# Mutating a minibinder against a Hymenobacter KfrA-domain protein

The target was the KfrA N-terminal DNA-binding domain-containing protein from Hymenobacter.

Target sequence: MQQANNKEAPTPTLHQLIRGLGRRTNVINDALKLLEQRGHTFSKSAVYTTINRNGTNNATIEAALLDAIEAERSKKDSSTARRQALAA

Starting binder: MEEFLIDLLEFIEEENDPSFDINSEASVERMANKFIKKLKGKKKAKYQKTYDSIVNDPDASMDMVDAMPGIYKKVGPKRGDKIVKIFAQLN

Computed backbone of the complex, before any changes:
Amino acid sequence: MQQANNKEAPTPTLHQLIRGLGRRTNVINDALKLLEQRGHTFSKSAVYTTINRNGTNNATIEAALLDAIEAERSKKDSSTARRQALAA
Amino acid sequence: MEEFLIDLLEFIEEENDPSFDINSEASVERMANKFIKKLKGKKKAKYQKTYDSIVNDPDASMDMVDAMPGIYKKVGPKRGDKIVKIFAQLN
């Protein structure tokens, strides 16, 4: 029986995804703007708490955070996404 | 930023001001400035710079994301949540 050593790469946490964006990003404010557009008014602290709890406490905030993260990554990887689309 | 926010929370707790409202931007700003005013020397300069960064630098939110695990480990979930609220009022 394999023990403890049978680890696969885990799904990244919200915290890890946000840290991976680097400086000069503000996905917390981006998520708040998205939430407001979707009819929700949450505090900035609720967004930070959701990051700390990896989305388990608020699926609505998690969805907005993931959308904001995706938008930032798309800015950084636009050439890669364009090349993939052209290869199709 | 971790040190400043923890020390600020401790100051707020020691002050025990009945008019303090953690949900009020003005109240949190007043308490932060009162705390810094009582400091001297290099620590005052350091915390003033940290405070100014929280208020003015958009990158402060990412610095908070980086600091959160250490803050919660040091102070626990109840006080950690308070620190997050304090930061959110200042940022």
């Amino acid at each position: 029986m394999q023990q403890a050593n049978n680890k696969e790469a885990p799904t990244p946490t919200l915290h890890q995804l946000i840290r991976g964006l680097g400086r000069r990003t503000n996905v917390i404010n981006d998520a708040l703007k998205l939430l407001e557009q979707r009819g929700h008014t949450f505090s900035k602290s609720a967004v930070y708490t959701t990051i700390n709890r990896n989305g388990t406490n608020n699926a609505t905030i998690e969805a907005a955070l993931l959308d904001a993260i995706e938008a930032e990554r798309s800015k950084k990887d636009s050439s890669t996404a364009r090349r993939q689309a052209l290869a199709a | 930023m971790e040190e400043f926010l923890i020390d600020l929370l401790e100051f707020i707790e020691e002050e025990n001001d009945p008019s303090f409202d953690i949900n009020s931007e003005a109240s949190v700003e007043r308490m932060a400035n009162k705390f810094i005013k009582k400091l001297k020397g290099k620590k005052k300069a350091k915390y003033q710079k940290t405070y100014d960064s929280i208020v003015n630098d958009p990158d402060a939110s990412m610095d908070m994301v980086d600091a959160m695990p250490g803050i919660y480990k040091k102070v626990g979930p109840k006080r950690g949540d308070k620190i997050v609220k304090i930061f959110a009022q200042l940022n």

All structures and binding outcomes here were predicted by computation, and none was checked by experiment.

## 1. E2->L

Binder E2, in helix 1, had no lasting contact with the target. With leucine in its place, predicted binding was essentially unchanged, and the starting binder remained the working design. L2 did not engage the target either. A salt bridge from binder D81 to target R53 disappeared, with no evident link to the mutated site.

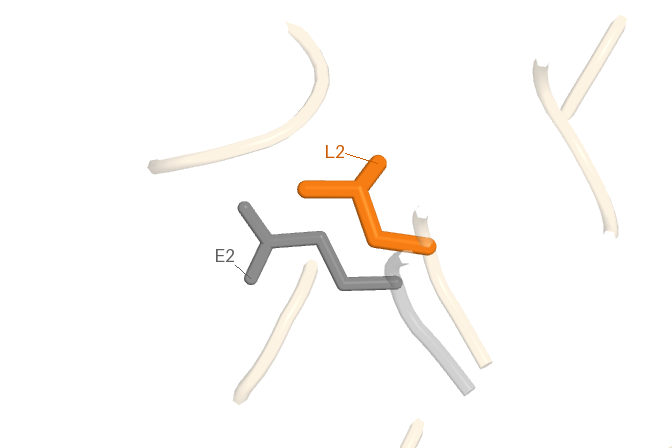
E2->L, with the old side chain gray and the new one orange; target residues, blue in close-ups, are too distant to appear here. Here and below, any dashes link polar atoms that lie close in one sampled model; the discussion ignores those that don't recur across predictions.

## 2. V65->H

In helix 4, binder V65 sat against target H15, I18 and Y48, and its backbone hydrogen-bonded to H15. The histidine mutant came out behind in the prediction and was dropped. It could not be placed reliably on the target, so its contacts were unknown. A larger, more polar ring probably fitted poorly in this mostly hydrophobic spot.

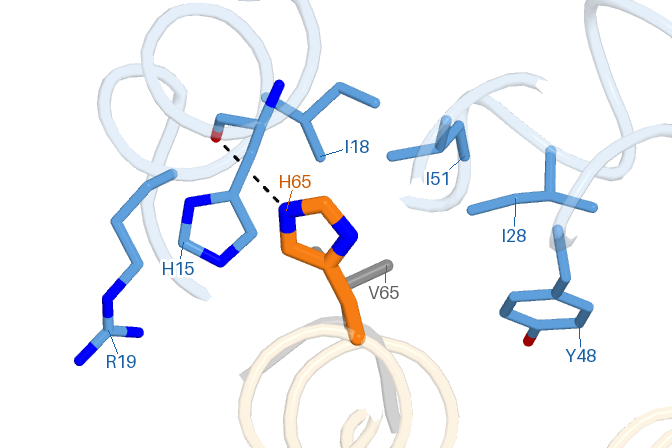
V65->H among target H15, I18, R19, I28, Y48 and I51.

## 3. N91->Y

N91, the binder's last residue, lay in a loop and hydrogen-bonded to target K44. Predicted affinity decreased with tyrosine, so asparagine stayed. The modelled complex was too uncertain to interpret, but a bulky ring may have been unable to reproduce the small amide's hydrogen bond.

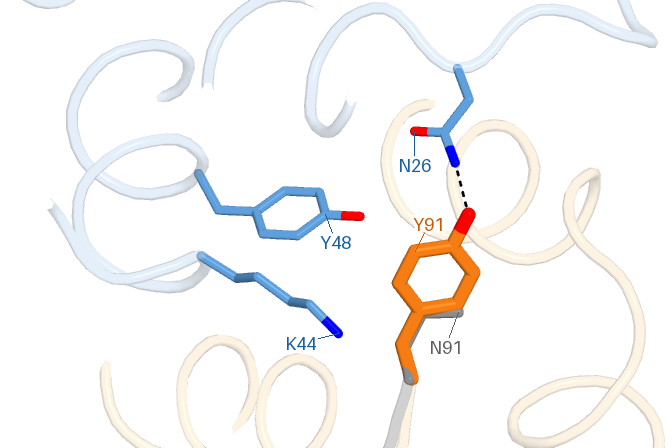
N91->Y with target N26, K44 and Y48.

## 4. Y72->H

Binder Y72, in helix 4, rested against target N52. Computed binding held about level with histidine, and the working design kept tyrosine. H72 preserved the packing and added a hydrogen bond to N52. The new bond may have done little more than replace bonds that both groups could make with water.

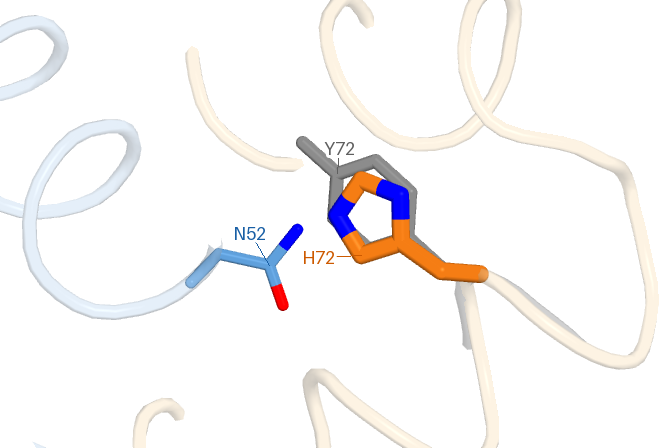
Y72->H beside target N52.

## 5. N91->M

This mutant put methionine at the binder's terminal N91, the hydrogen-bond partner of target K44. Predicted binding was weaker, and the mutation was not kept. No dependable binding arrangement emerged. Methionine, like tyrosine, lacks an amide, suggesting that a small polar group suited this position in the starting binder.

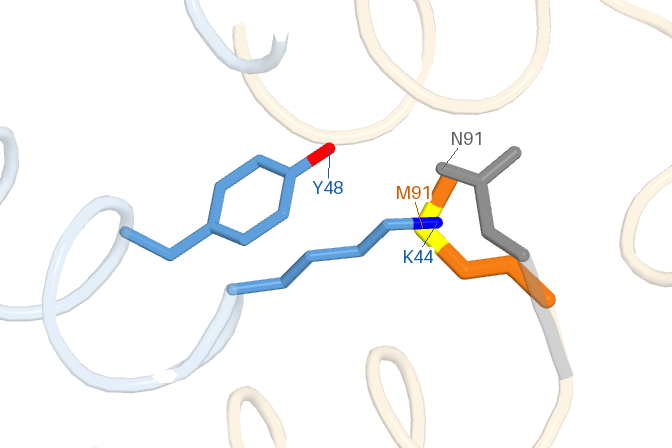
N91->M with target K44 and Y48.

## 6. Y72->Q and A88->Y

Binder Y72 touched target N52, while A88, in helix 5, lay against target K44 and S45. The double mutant came out far behind the working design in the prediction and was discarded. Its position on the target was unresolved. Tyrosine may have been too large for the space that alanine occupied, although losing the ring at position 72 could also have contributed.

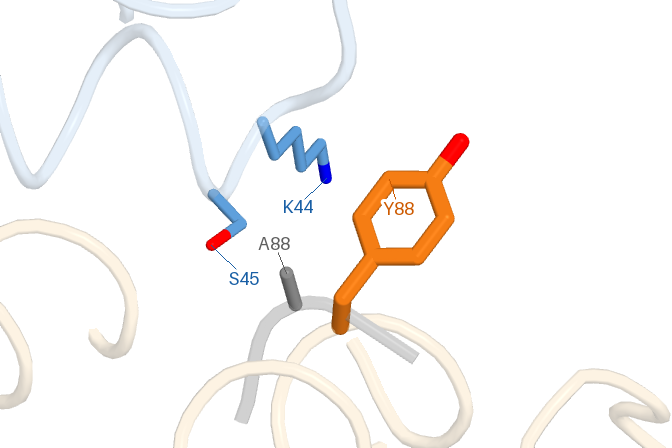
A88->Y with target K44 and S45.

## 7. S61->M and M62->L

In binder helix 4, S61 only grazed target T25, N26, I28 and Y48, and M62 leaned on target I18. Predicted affinity stayed about the same, so neither mutation was adopted.

M61 reached target I18, I28 and Y48, and L62 still touched I18. Elsewhere, binder N91 gained a hydrogen bond to target Y48, while binder D63 lost its salt bridge to target R23. The added hydrophobic packing brought no net benefit, perhaps because gains and losses cancelled.

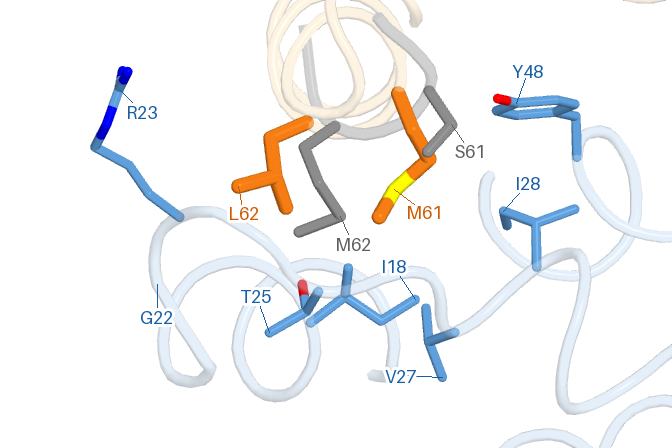
S61->M and M62->L with target residues including I18, R23, I28 and Y48.

## 8. F87->L

From helix 5, binder F87 packed against target Y48. Computed binding went down with leucine, and phenylalanine was retained. The prediction gave no trustworthy view of the new contacts. Leucine is also hydrophobic, so the size or flat aromatic shape of phenylalanine probably mattered.

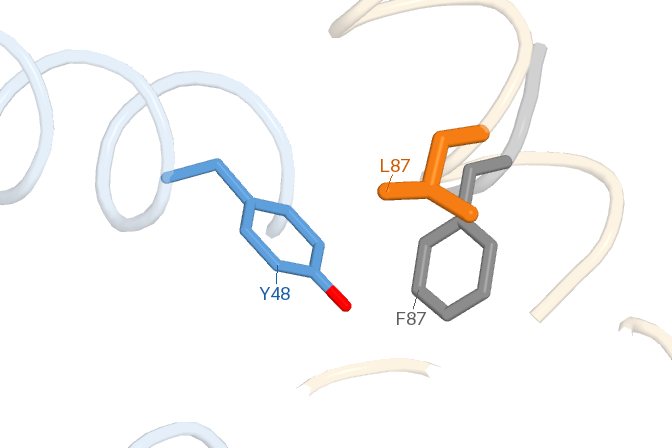
F87->L beside target Y48.

## 9. M64->D

Binder M64 met the same target residue, Y48, from helix 4. Aspartate made predicted binding much weaker and was rejected. The mutant had no well-defined placement. A likely cause was the exchange of a long nonpolar side chain for a short charged one, which is costly to bury against an aromatic ring.

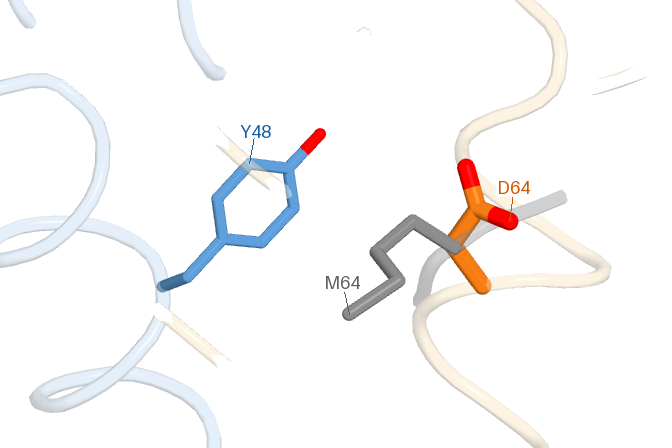
M64->D beside target Y48.

## 10. M64->Q and M68->F

Both methionines, a turn apart on binder helix 4, touched target Y48, and M68 also touched target I51. Predicted affinity decreased, leaving the working design as it was. No reliable complex was obtained. Glutamine's polarity or phenylalanine's rigid bulk could have disturbed the packing around Y48, but their effects could not be separated.

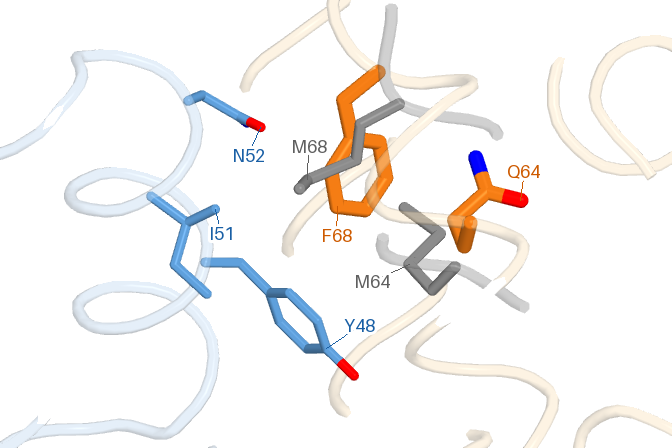
M64->Q and M68->F with target Y48, I51 and N52.

## 11. S61->P and M62->Q

Binder S61 made only glancing contact with target T25, N26, I28 and Y48, while binder M62 packed against target I18. Computed binding went up sharply, and this mutant became the working design.

P61 settled against target N26, and Q62 hydrogen-bonded to the target backbone at I18 and G22. Glutamine plausibly satisfied backbone groups left exposed where a target helix gave way to a loop. Proline, often tolerated near the start of a helix, may have stiffened this end of helix 4. Neither mutation was tested alone, so the gain belonged to the pair.

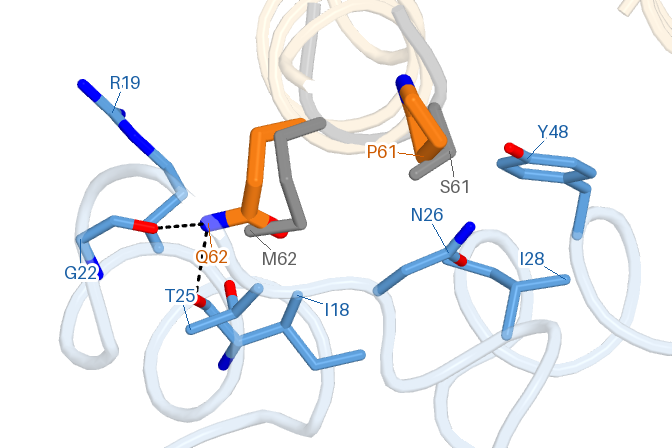
S61->P and M62->Q with target residues including I18, G22, T25 and N26.

## 12. D57->S and K85->A

Binder D57, in a loop, had no persistent target contact, and K85, in helix 5, just brushed target S45. The mutant came out ahead in the prediction, and both mutations were carried forward. S57 remained free of the target and A85 still only brushed S45, so the contacts did not explain the gain.

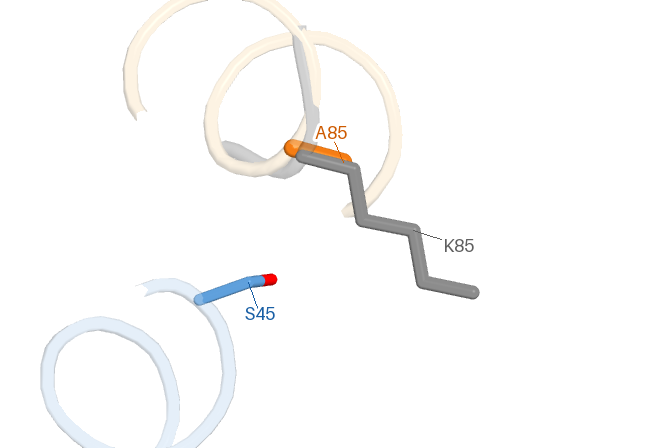
K85->A beside target S45.

## 13. Q62->T and V84->L

In the working design, Q62 hydrogen-bonded to target T25 and to the backbone of target I18 and G22. Binder V84, in helix 5, touched target Y48. Predicted affinity decreased steeply, and neither mutation was kept.

T62 lost those hydrogen bonds and merely skimmed G22 and T25. L84 packed against target Y48 and T49, and binder V65 gained contact with target I51. Threonine was probably too short to reach glutamine's partners, though the larger leucine may have shared the blame despite its extra packing.

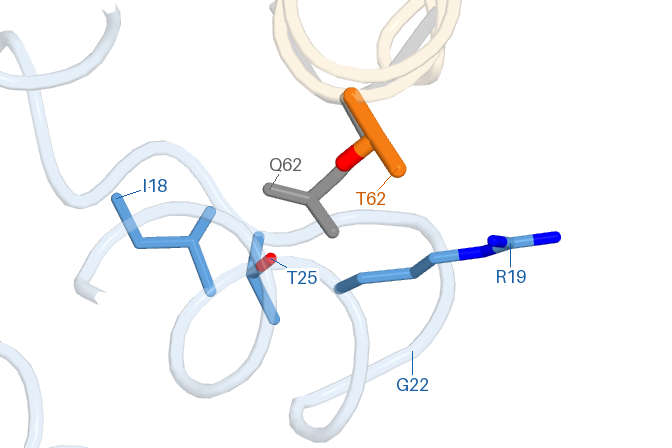
Q62->T with target I18, R19, G22 and T25.

## 14. Y72->Q and F87->W

Binder Y72 lay against target N52, and binder F87 against target Y48. With both replaced, predicted binding was far weaker, so the original rings stayed. The mutant could not be positioned with any certainty. Tryptophan may have crowded Y48, but Y72->Q had also been part of the large loss in mutant 6, and either mutation could have been responsible.

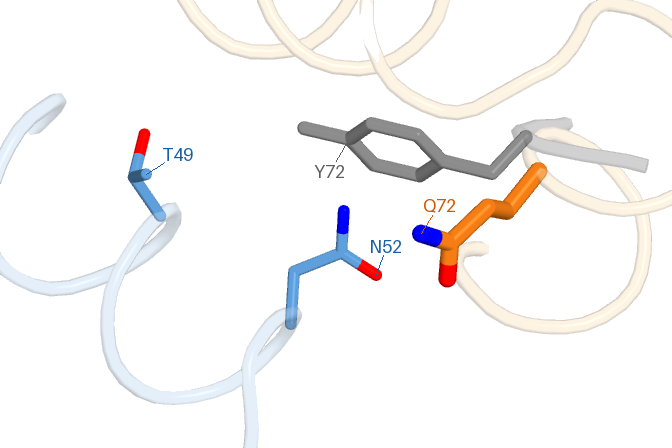
Y72->Q with target T49 and N52.

## 15. D59->G

Early in helix 4, binder D59 packed against target R23, formed a salt bridge with it and hydrogen-bonded to the backbone of target R24. Computed binding went down with glycine, and aspartate was retained. G59 made no stable contact with the target, suggesting that the carboxylate had anchored the helix to this positively charged loop.

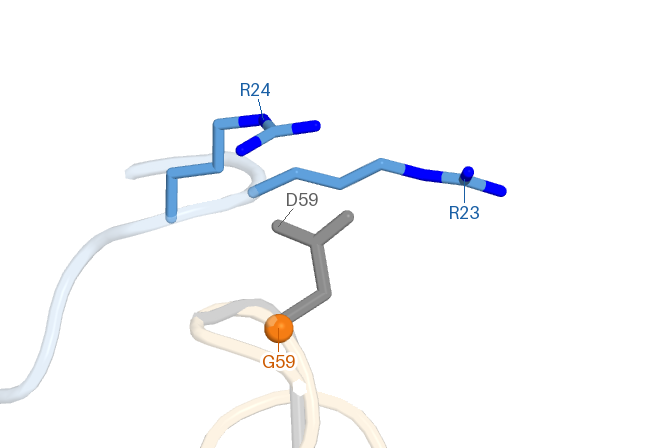
D59->G with target R23 and R24.

## 16. D66->G

Further along helix 4, binder D66 formed a salt bridge with target R19. Predicted affinity increased with glycine, and the mutation joined the working design.

G66 had only faint contact with target H15 and R19. However, binder Q62 now packed against target I18 and hydrogen-bonded to R19 through both its backbone and its side chain. Removing the aspartate may have freed R19 to pair with Q62, a turn away on the helix.

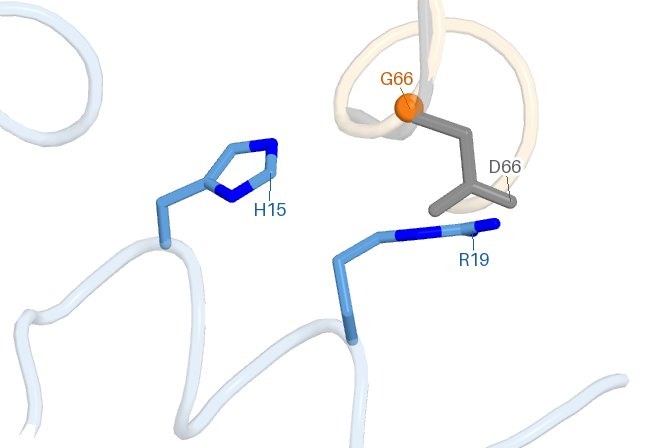
D66->G with target H15 and R19.

## The final design and what the predictions favored

Mutant 16 was the best design overall, with far stronger predicted binding than the starting binder. It carried D57->S, S61->P, M62->Q, D66->G and K85->A.

Final sequence: MEEFLIDLLEFIEEENDPSFDINSEASVERMANKFIKKLKGKKKAKYQKTYDSIVNSPDAPQDMVGAMPGIYKKVGPKRGDKIVAIFAQLN

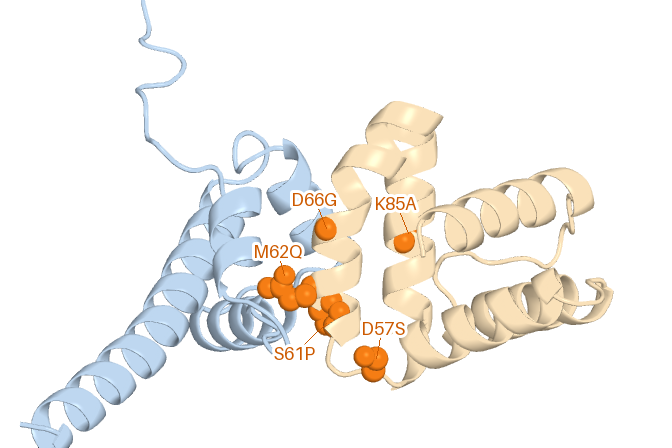
The final complex, with the target pale blue, the binder pale orange and the side chains that differ from the start as orange spheres.

The predictions favored a hydrophobic face on binder helices 4 and 5, gathered around target Y48. It consisted of flexible methionines at 64 and 68, compact valines at 65 and 84, and phenylalanine at 87. At its edges, a small A88 sat against target K44 and S45, and a ring at 72, either tyrosine or histidine, met target N52. The preferences at 68, 84 and 88 were less certain because they rested on double mutants.

Along target I18 to N26, the predictions favored well-placed polar groups on the binder: aspartate at 59 for target R23 and R24, and glutamine at 62, together with proline at 61, for the target backbone and T25. Salt bridges differed in value, since glycine was preferred to aspartate at 66 but not at 59.

Binder changes to avoid included a negative charge at 64, a bulky polar residue at 65, leucine at 87 and probably a short side chain at 62. Tyrosine and methionine at 91 were also disfavored in the starting binder, although N91 was no longer among the final interface contacts. Extra contacts alone were a poor guide to predicted affinity.